# Tuning an antibody Fv against Bacillus subtilis YhaI

The starting design was an antibody Fv modelled against a largely helical surface of YhaI, an uncharacterized protein from Bacillus subtilis. All structures and binding effects described here were computed, and none was measured.

Target sequence: MDSMDHRIERLEYYIQLLVKTVDMDRYPFYALLIDKGLSKEEGEAVMRICDELSEELATQKAQGFVTFDKLLALFAGQLNEKLDVHETIFALYEQGLYQELMEVFIDIMKHFD

Starting design: VH: QVQLQESGPGLVKPSETLSLTCTVSGFPIEFQSSHWVRQAPGKGLEWLGVISSNEETEYNTPFTSRLTISVDTSKNQFSLKLSSVTAADTAVYYCARRGPSGTLHWGQGTLVTVSS VL: EIVLTQSPDFQSVTPKEKVTITCRASQSVGYELHWYQQKPDQSPKLLIKHAFLRASGIPSRFSGSGSGTDFTLTINSLEAEDAATYYCQQSYSYPLTFGQGTKLEIK

In silico complex, binder last:
Amino acid sequence: MDSMDHRIERLEYYIQLLVKTVDMDRYPFYALLIDKGLSKEEGEAVMRICDELSEELATQKAQGFVTFDKLLALFAGQLNEKLDVHETIFALYEQGLYQELMEVFIDIMKHFD
Amino acid sequence: QVQLQESGPGLVKPSETLSLTCTVSGFPIEFQSSHWVRQAPGKGLEWLGVISSNEETEYNTPFTSRLTISVDTSKNQFSLKLSSVTAADTAVYYCARRGPSGTLHWGQGTLVTVSS
Amino acid sequence: EIVLTQSPDFQSVTPKEKVTITCRASQSVGYELHWYQQKPDQSPKLLIKHAFLRASGIPSRFSGSGSGTDFTLTINSLEAEDAATYYCQQSYSYPLTFGQGTKLEIK
Repeated sequence: MDSMDHRIERLEYYIQLLVKTVDMDRYPFYALLIDKGLSKEEGEAVMRICDELSEELATQKAQGFVTFDKLLALFAGQLNEKLDVHETIFALYEQGLYQELMEVFIDIMKHFD
Repeated sequence: QVQLQESGPGLVKPSETLSLTCTVSGFPIEFQSSHWVRQAPGKGLEWLGVISSNEETEYNTPFTSRLTISVDTSKNQFSLKLSSVTAADTAVYYCARRGPSGTLHWGQGTLVTVSS
Repeated sequence: EIVLTQSPDFQSVTPKEKVTITCRASQSVGYELHWYQQKPDQSPKLLIKHAFLRASGIPSRFSGSGSGTDFTLTINSLEAEDAATYYCQQSYSYPLTFGQGTKLEIK
């Protein structure tokens, strides 16, 4: 077994040990990333989209905006193609990530059906 | 694609232990919670319990003294044992996984009949 | 334990009619309320997740609404294949619970 195969097997074992200490039901966004097989770079890109849109939301609210449909459109347009837009929004919301942004998105989604 | 398949005896005698296994393919069970649900003939769905990714269990109240759910991550399987069964335990038993959305993803179900 | 109460228990319906099924939770579940369709001898099939989002492949005649404690499943133009039993399910807290079911039959 070459050095890379041995390292992978050891890391898989360490992950198995660590997951026994975690209730993944409490981490639906991380569970979604794992379920859909996103890479580190892909997962971090989702977080960067949310960071940028959260800053824009704060800016638009300070400017007196009261509707934010364009932000949801930007999120949907930038989101990794492996992820469903609505599923990702609820996963982030339920994990407690980007709460203000996700609340705005959920309010918009209710009116689209 | 994740698939769940129940297996075990379809006939169990009263007072004995009902034992079922769910084999999961296409996803490691240590990353999600694993559930058992049953449905008596002509009746509604009844949640029995869960073993979570951290191997903590929660059982529905009527079953706390009789139910054991366990996991074997090396085989990617989880199991149900229900002790001291009666005719009232006759049902279709489903294994299920909880997806990231909180919804259940069901196996095909297996009928277990409790009869002499 | 969160009790889910569906209404009605049973309804016989003419094709093309609108059908409304309600689910009331004994305490708030936010948006963590899901709807399943079950046909005889089959596993439950996911219809609606998070109160209002159609699952993949579900026809647009199915819609859901509500949040908190009061939820509605609507079938806008019933088709013969929609004859089934419908269940709501909450994922807000353990134990997971289901409504008692609503059986729809076609006249």

Residues are numbered sequentially along each chain, not by an antibody convention. Those labelled heavy or light belong to the binder.

On the heavy side, Phe27 lay against target Ile34 and Asp35, and Phe31 against target Ile15, Val19 and Ile34. Heavy Arg97 and Arg98 formed salt bridges with target Asp35 and Asp25, respectively, while CDR-H2 followed the target from Lys20 to Met24. Light Tyr31, His50, Phe52 and Leu53 gathered around target Phe90.

## The aromatic contacts

The first mutant combined heavy Phe31 to Leu, heavy Ser101 to Lys and light His50 to Arg. Compared with the starting design, it was predicted to reduce affinity greatly. The substitutions replaced the CDR-H1 ring that covered a hydrophobic patch, the CDR-H3 hydroxyl that hydrogen-bonded to target Glu87, and the CDR-L2 histidine that met target Phe90 and Glu94. The mutant could not be placed reliably on the target, so its contacts were unknown, and no single substitution could be blamed. The starting design remained the baseline.

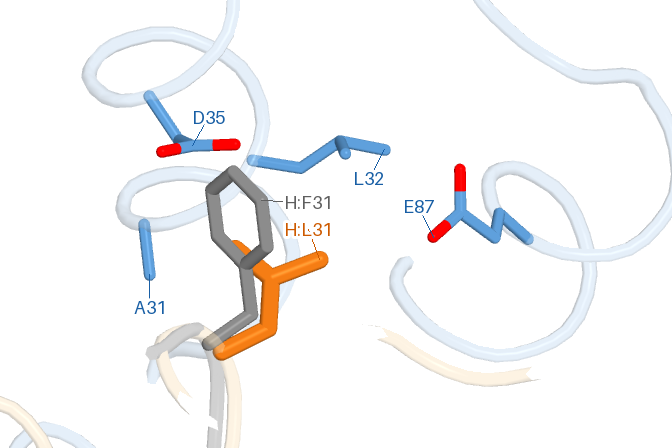
Heavy Phe31 to Leu, with the old binder laid onto the new pose, showing the old side chain in gray, the new one in orange and target Ala31, Leu32, Asp35 and Glu87 in blue. Throughout, dashed lines are the polar contacts of just the one model drawn; the text goes by what most predictions agree on, which may be fewer bonds.

Light Phe52 to Trp seemed not to matter for predicted binding. Either ring at this CDR-L2 position rested on target Phe90, Met109 and Lys110, so the larger indole found no new partner. Phenylalanine was kept.

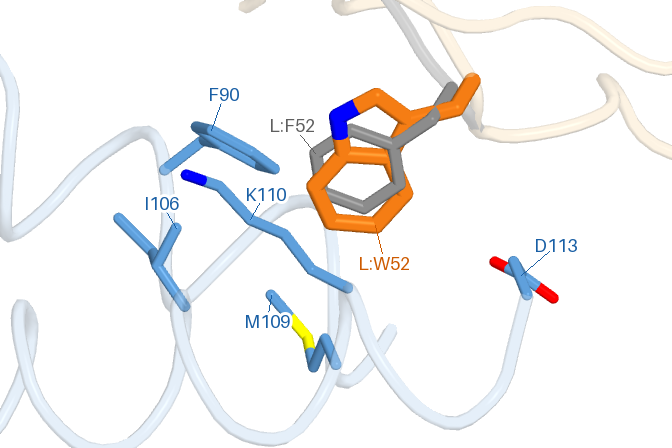
Light Phe52 to Trp, with target Phe90, Ile106, Met109 and Lys110.

## CDR-H2 and CDR-L2

With heavy Asn54 to Ser and light Leu53 to Asn introduced, predicted affinity rose. Heavy Asn54 had lain along target Lys20 to Asp23, with a backbone hydrogen bond to Val22, whereas serine touched only Lys20. Light Leu53 had leaned on target His86, Phe90 and Met109, while asparagine kept to His86 and hydrogen-bonded to it. A polar partner may have suited that histidine better, although this mutant could not separate the two effects. Both substitutions entered the baseline.

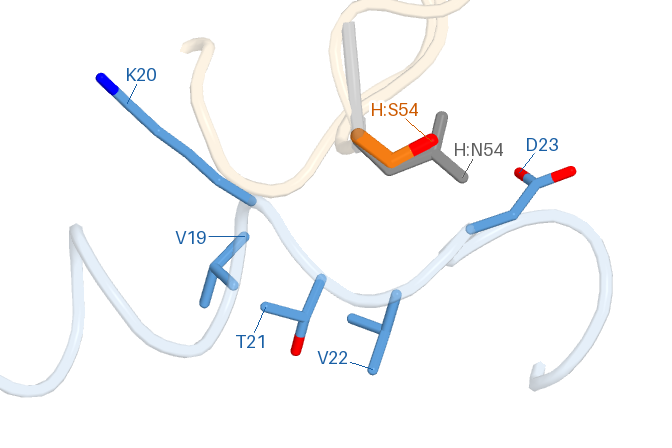
Heavy Asn54 to Ser, with target Val19 through Asp23.

Given heavy Ser54 to Asn and heavy Glu55 to Gly, the Fv was expected to bind less strongly. The asparagine added contact with target Val22, but glycine gave up the glutamate's packing and salt bridge with target Lys20. Other contacts went too, including a hydrogen bond from heavy Glu30 to target Gln16 and a salt bridge from light Lys49 to target Glu87. With the losses so scattered, the cause was uncertain, and the baseline stood.

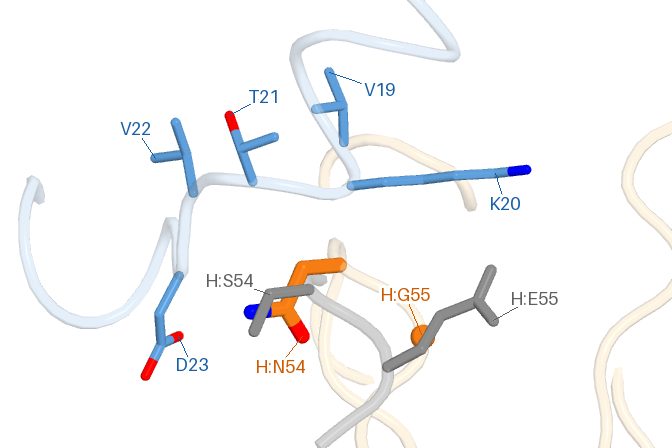
Heavy Ser54 to Asn and Glu55 to Gly, with target Val19 through Asp23.

For light Asn53 to Thr, the predicted outcome was essentially no change in affinity. Threonine, also small and polar, preserved the packing and hydrogen bond with target His86. Heavy Ser101 and light Lys49 lost their links to target Glu87 at no evident cost. The baseline retained asparagine.

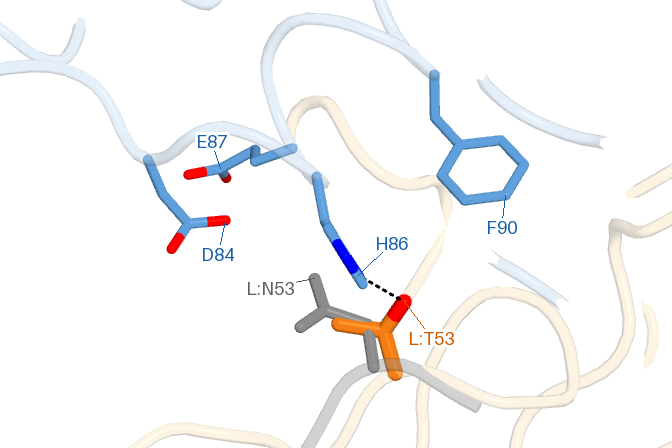
Light Asn53 to Thr, with target Asp84, His86, Glu87 and Phe90.

## CDR-H1 and CDR-L1

Heavy Gln32 to Arg was predicted to enhance affinity slightly over the baseline. Glutamine at this CDR-H1 position had made no lasting contact. Arginine reached target Ala31, lay against it, hydrogen-bonded to its backbone and formed a salt bridge with target Asp35. Its length and positive charge probably accounted for the small gain, and it was carried forward.

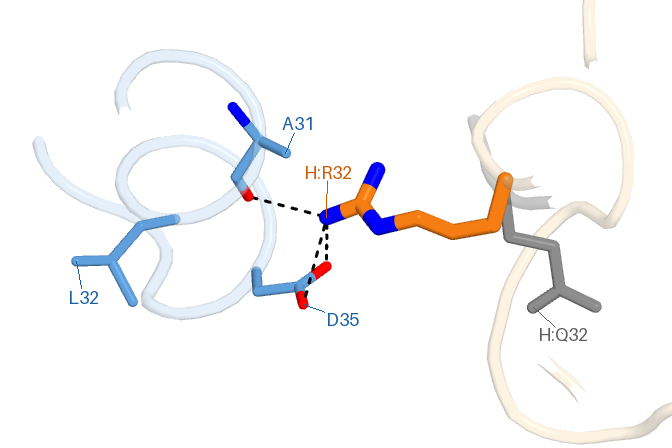
Heavy Gln32 to Arg, with target Ala31, Leu32 and Asp35.

Light Glu32 to Arg seemed to help binding in the model. The CDR-L1 glutamate had sat against target Glu94, bringing negative charges together. Arginine kept that packing and formed a salt bridge instead. Reversing the charge likely removed a repulsion and added an attraction in one step, which is why like charges across an interface deserve attention. This mutant became the baseline.

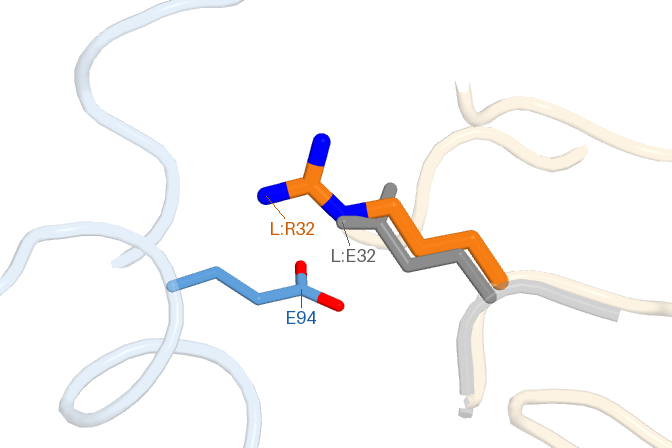
Light Glu32 to Arg, with target Glu94.

## Around target Lys20 and His86

With heavy Ser54 to Asn introduced alone, computed affinity held steady. In this baseline, serine only grazed target Val19, Lys20 and Val22. Asparagine settled against target Val22 and Asp23 and regained the backbone hydrogen bond, while heavy Glu30 and Glu55 lost their bonds to target Gln16 and Lys20. Serine stayed, but the tie suggested that light Leu53 to Asn had driven the earlier paired gain.

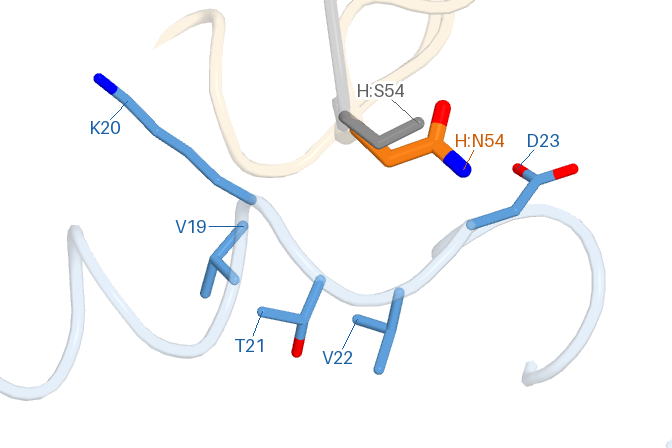
Heavy Ser54 to Asn, with target Val19 through Asp23.

Carrying heavy Ser54 to Asn, heavy Glu55 to Gly and light Asn53 to Thr, the Fv was expected to bind about as strongly as the baseline. The salt bridge to target Lys20 disappeared, while heavy Asn54 made its backbone bond to target Val22 and light Thr53 hydrogen-bonded to target His86. The same heavy pair had been unfavorable earlier, so its cost apparently depended on the surrounding sequence. None of these substitutions was kept.

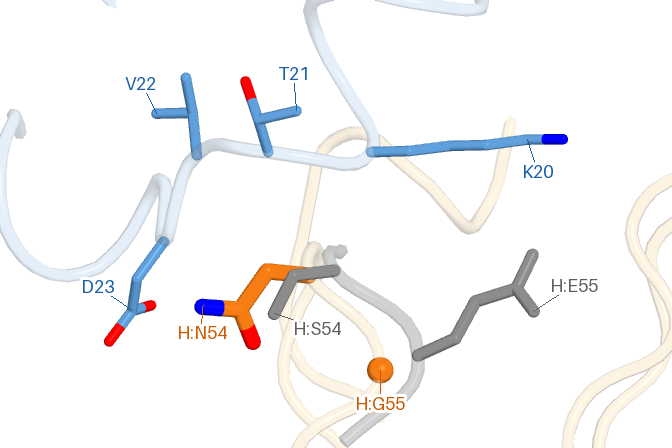
Heavy Ser54 to Asn and Glu55 to Gly, with target Lys20 through Asp23.

For heavy Glu30 to Ile together with light Asn53 to Leu, the prediction was a loss of affinity. Isoleucine in CDR-H1 could not replace the glutamate's hydrogen bond to target Gln16 and merely brushed the surface. Leucine spread from target His86 onto Phe90, but offered the histidine no polar group. The salt bridges of heavy Glu55 and Arg97 also vanished. Either substitution could have been responsible, and both were dropped.

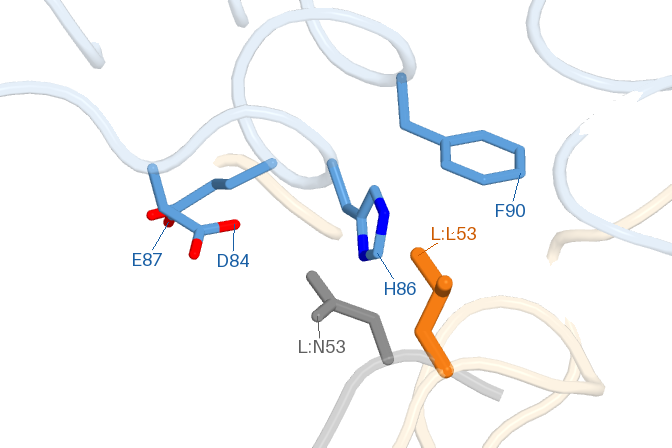
Light Asn53 to Leu, with target Asp84, His86, Glu87 and Phe90.

## Around target Val19 and Glu94

Heavy Phe31 to Arg, light Arg32 to Tyr and light His50 to Met were together predicted to reduce affinity relative to the baseline. Heavy Arg31 left target Ile15 and Val19 to pair with target Asp35. Light Tyr32 still touched target Glu94 but could not form a salt bridge, and light Met50 kept target Phe90 while losing the hydrogen bond to Glu94. The whole Fv shifted, bringing heavy Thr73 onto target Lys20. The new contacts apparently did not repay the lost ones, and the baseline was unchanged.

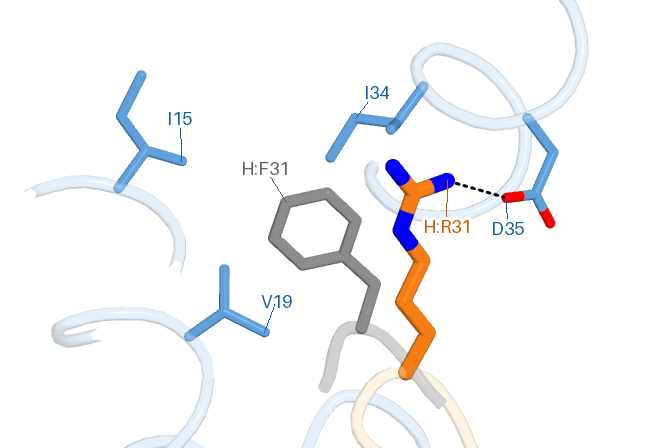
Heavy Phe31 to Arg, with target Ile15, Val19, Ile34 and Asp35.

## CDR-H2, CDR-H3 and CDR-L2

Combining heavy Ser53 to Asp, heavy Pro100 to Leu and light Asn53 to Ser seemed to help predicted binding slightly. Heavy Asp53 kept a hydrogen bond to the backbone of target Met24, lost the one to Val22 and packed against Val19 and Met24, though its charge sat near target Asp23. In CDR-H3, leucine retained target Ala31 and Leu32 but not proline's contacts with Pro28 and Asp35. Light Ser53 hydrogen-bonded to target His86, which the baseline's asparagine had only touched. All three were carried forward, with their separate shares unresolved.

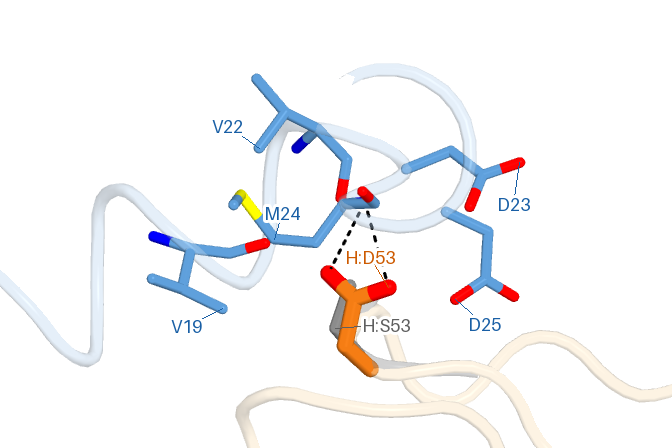
Heavy Ser53 to Asp, with target Val19 and Val22 through Asp25.

When heavy Ser54 to Asn was introduced into this new baseline, modelled affinity stayed level. The residue traded contact with target Lys20 for Val22, and neighboring heavy Asp53 came near the like charge of target Asp25. Once more the two side chains looked interchangeable, and serine remained.

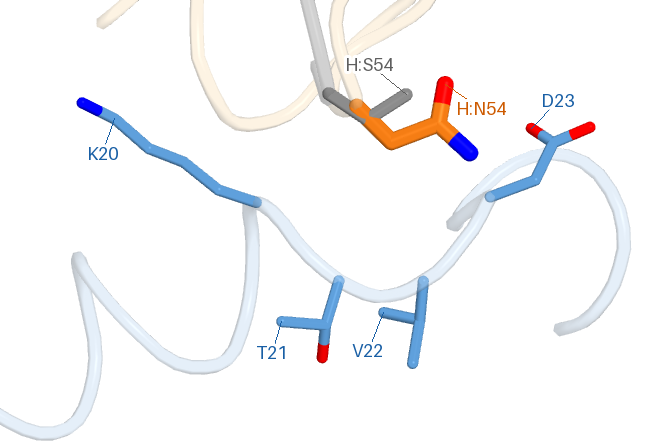
Heavy Ser54 to Asn, with target Lys20 through Asp23.

With light Ser53 changed to Leu, the Fv was expected to bind less strongly. Leucine covered target His86 and Phe90 but sacrificed the hydrogen bond to the histidine. This single substitution supported what the paired mutants had implied: a small polar side chain seemed more valuable here than extra hydrophobic contact. Serine was retained.

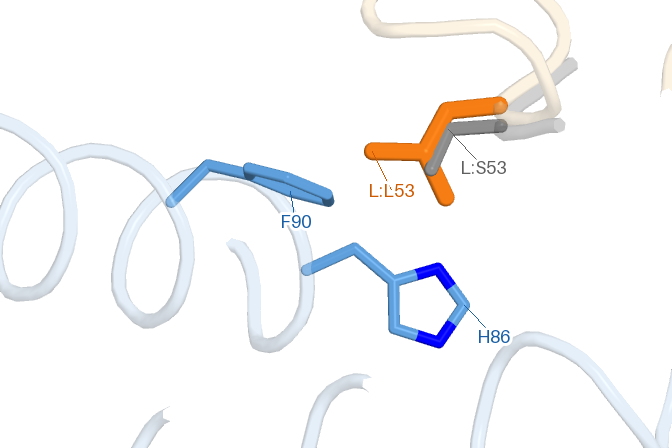
Light Ser53 to Leu, with target His86 and Phe90.

For heavy Asp53 to Ser with heavy Leu100 to Pro, the predicted outcome was no appreciable change in affinity. Serine regained its hydrogen bond to the backbone of target Val22, and proline again reached target Pro28 and Asp35. Since undoing both made little difference, light Ser53 may have supplied the triple mutant's gain, though that margin was too slight to assign firmly. The baseline was kept.

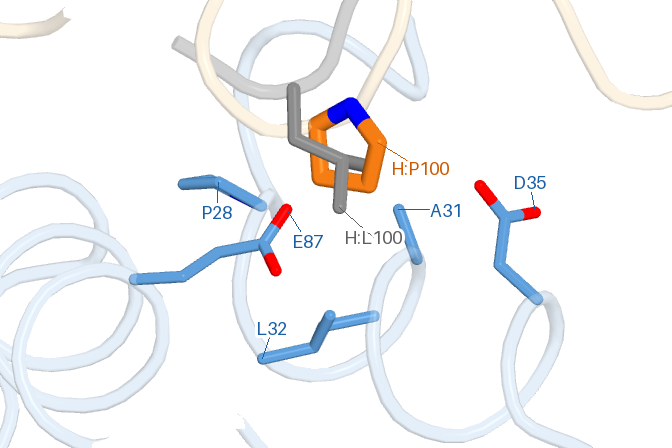
Heavy Leu100 to Pro, with target Pro28, Ala31, Leu32 and Asp35.

## The whole interface

The best design carried heavy Gln32 to Arg, Ser53 to Asp, Asn54 to Ser and Pro100 to Leu, plus light Glu32 to Arg and Leu53 to Ser. It was predicted to bind far better than the starting design, and its interface was modelled with confidence.

Final design: VH: QVQLQESGPGLVKPSETLSLTCTVSGFPIEFRSSHWVRQAPGKGLEWLGVISDSEETEYNTPFTSRLTISVDTSKNQFSLKLSSVTAADTAVYYCARRGLSGTLHWGQGTLVTVSS VL: EIVLTQSPDFQSVTPKEKVTITCRASQSVGYRLHWYQQKPDQSPKLLIKHAFSRASGIPSRFSGSGSGTDFTLTINSLEAEDAATYYCQQSYSYPLTFGQGTKLEIK

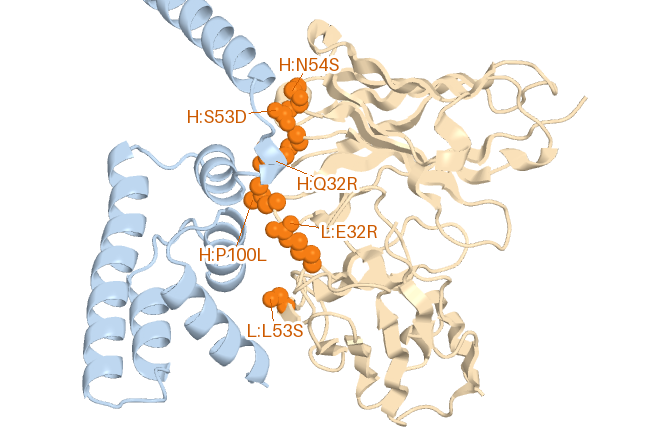
The whole final complex, with the target in pale blue, the binder in pale orange and the side chains that differ from the start as orange spheres.

The predictions favored positive charges facing the target's acidic residues: light Arg32 at target Glu94 and, more modestly, heavy Arg32 at target Asp35. They also favored a small polar residue at light position 53, beside target His86, where serine, asparagine and threonine all served. Heavy Arg98 paired with target Asp25, heavy Phe31 rested on target Val19, and light Tyr31, His50 and Phe52 surrounded target Phe90, although their individual contributions were not established.

The models tolerated tryptophan at light position 52, serine or asparagine at heavy position 54, and either tested pair at heavy positions 53 and 100. They disfavored an acidic residue facing target Glu94 and leucine beside target His86. Both mutants that replaced heavy Phe31 and light His50 fared poorly, each alongside a third substitution, so the predictions favored leaving those rings in place.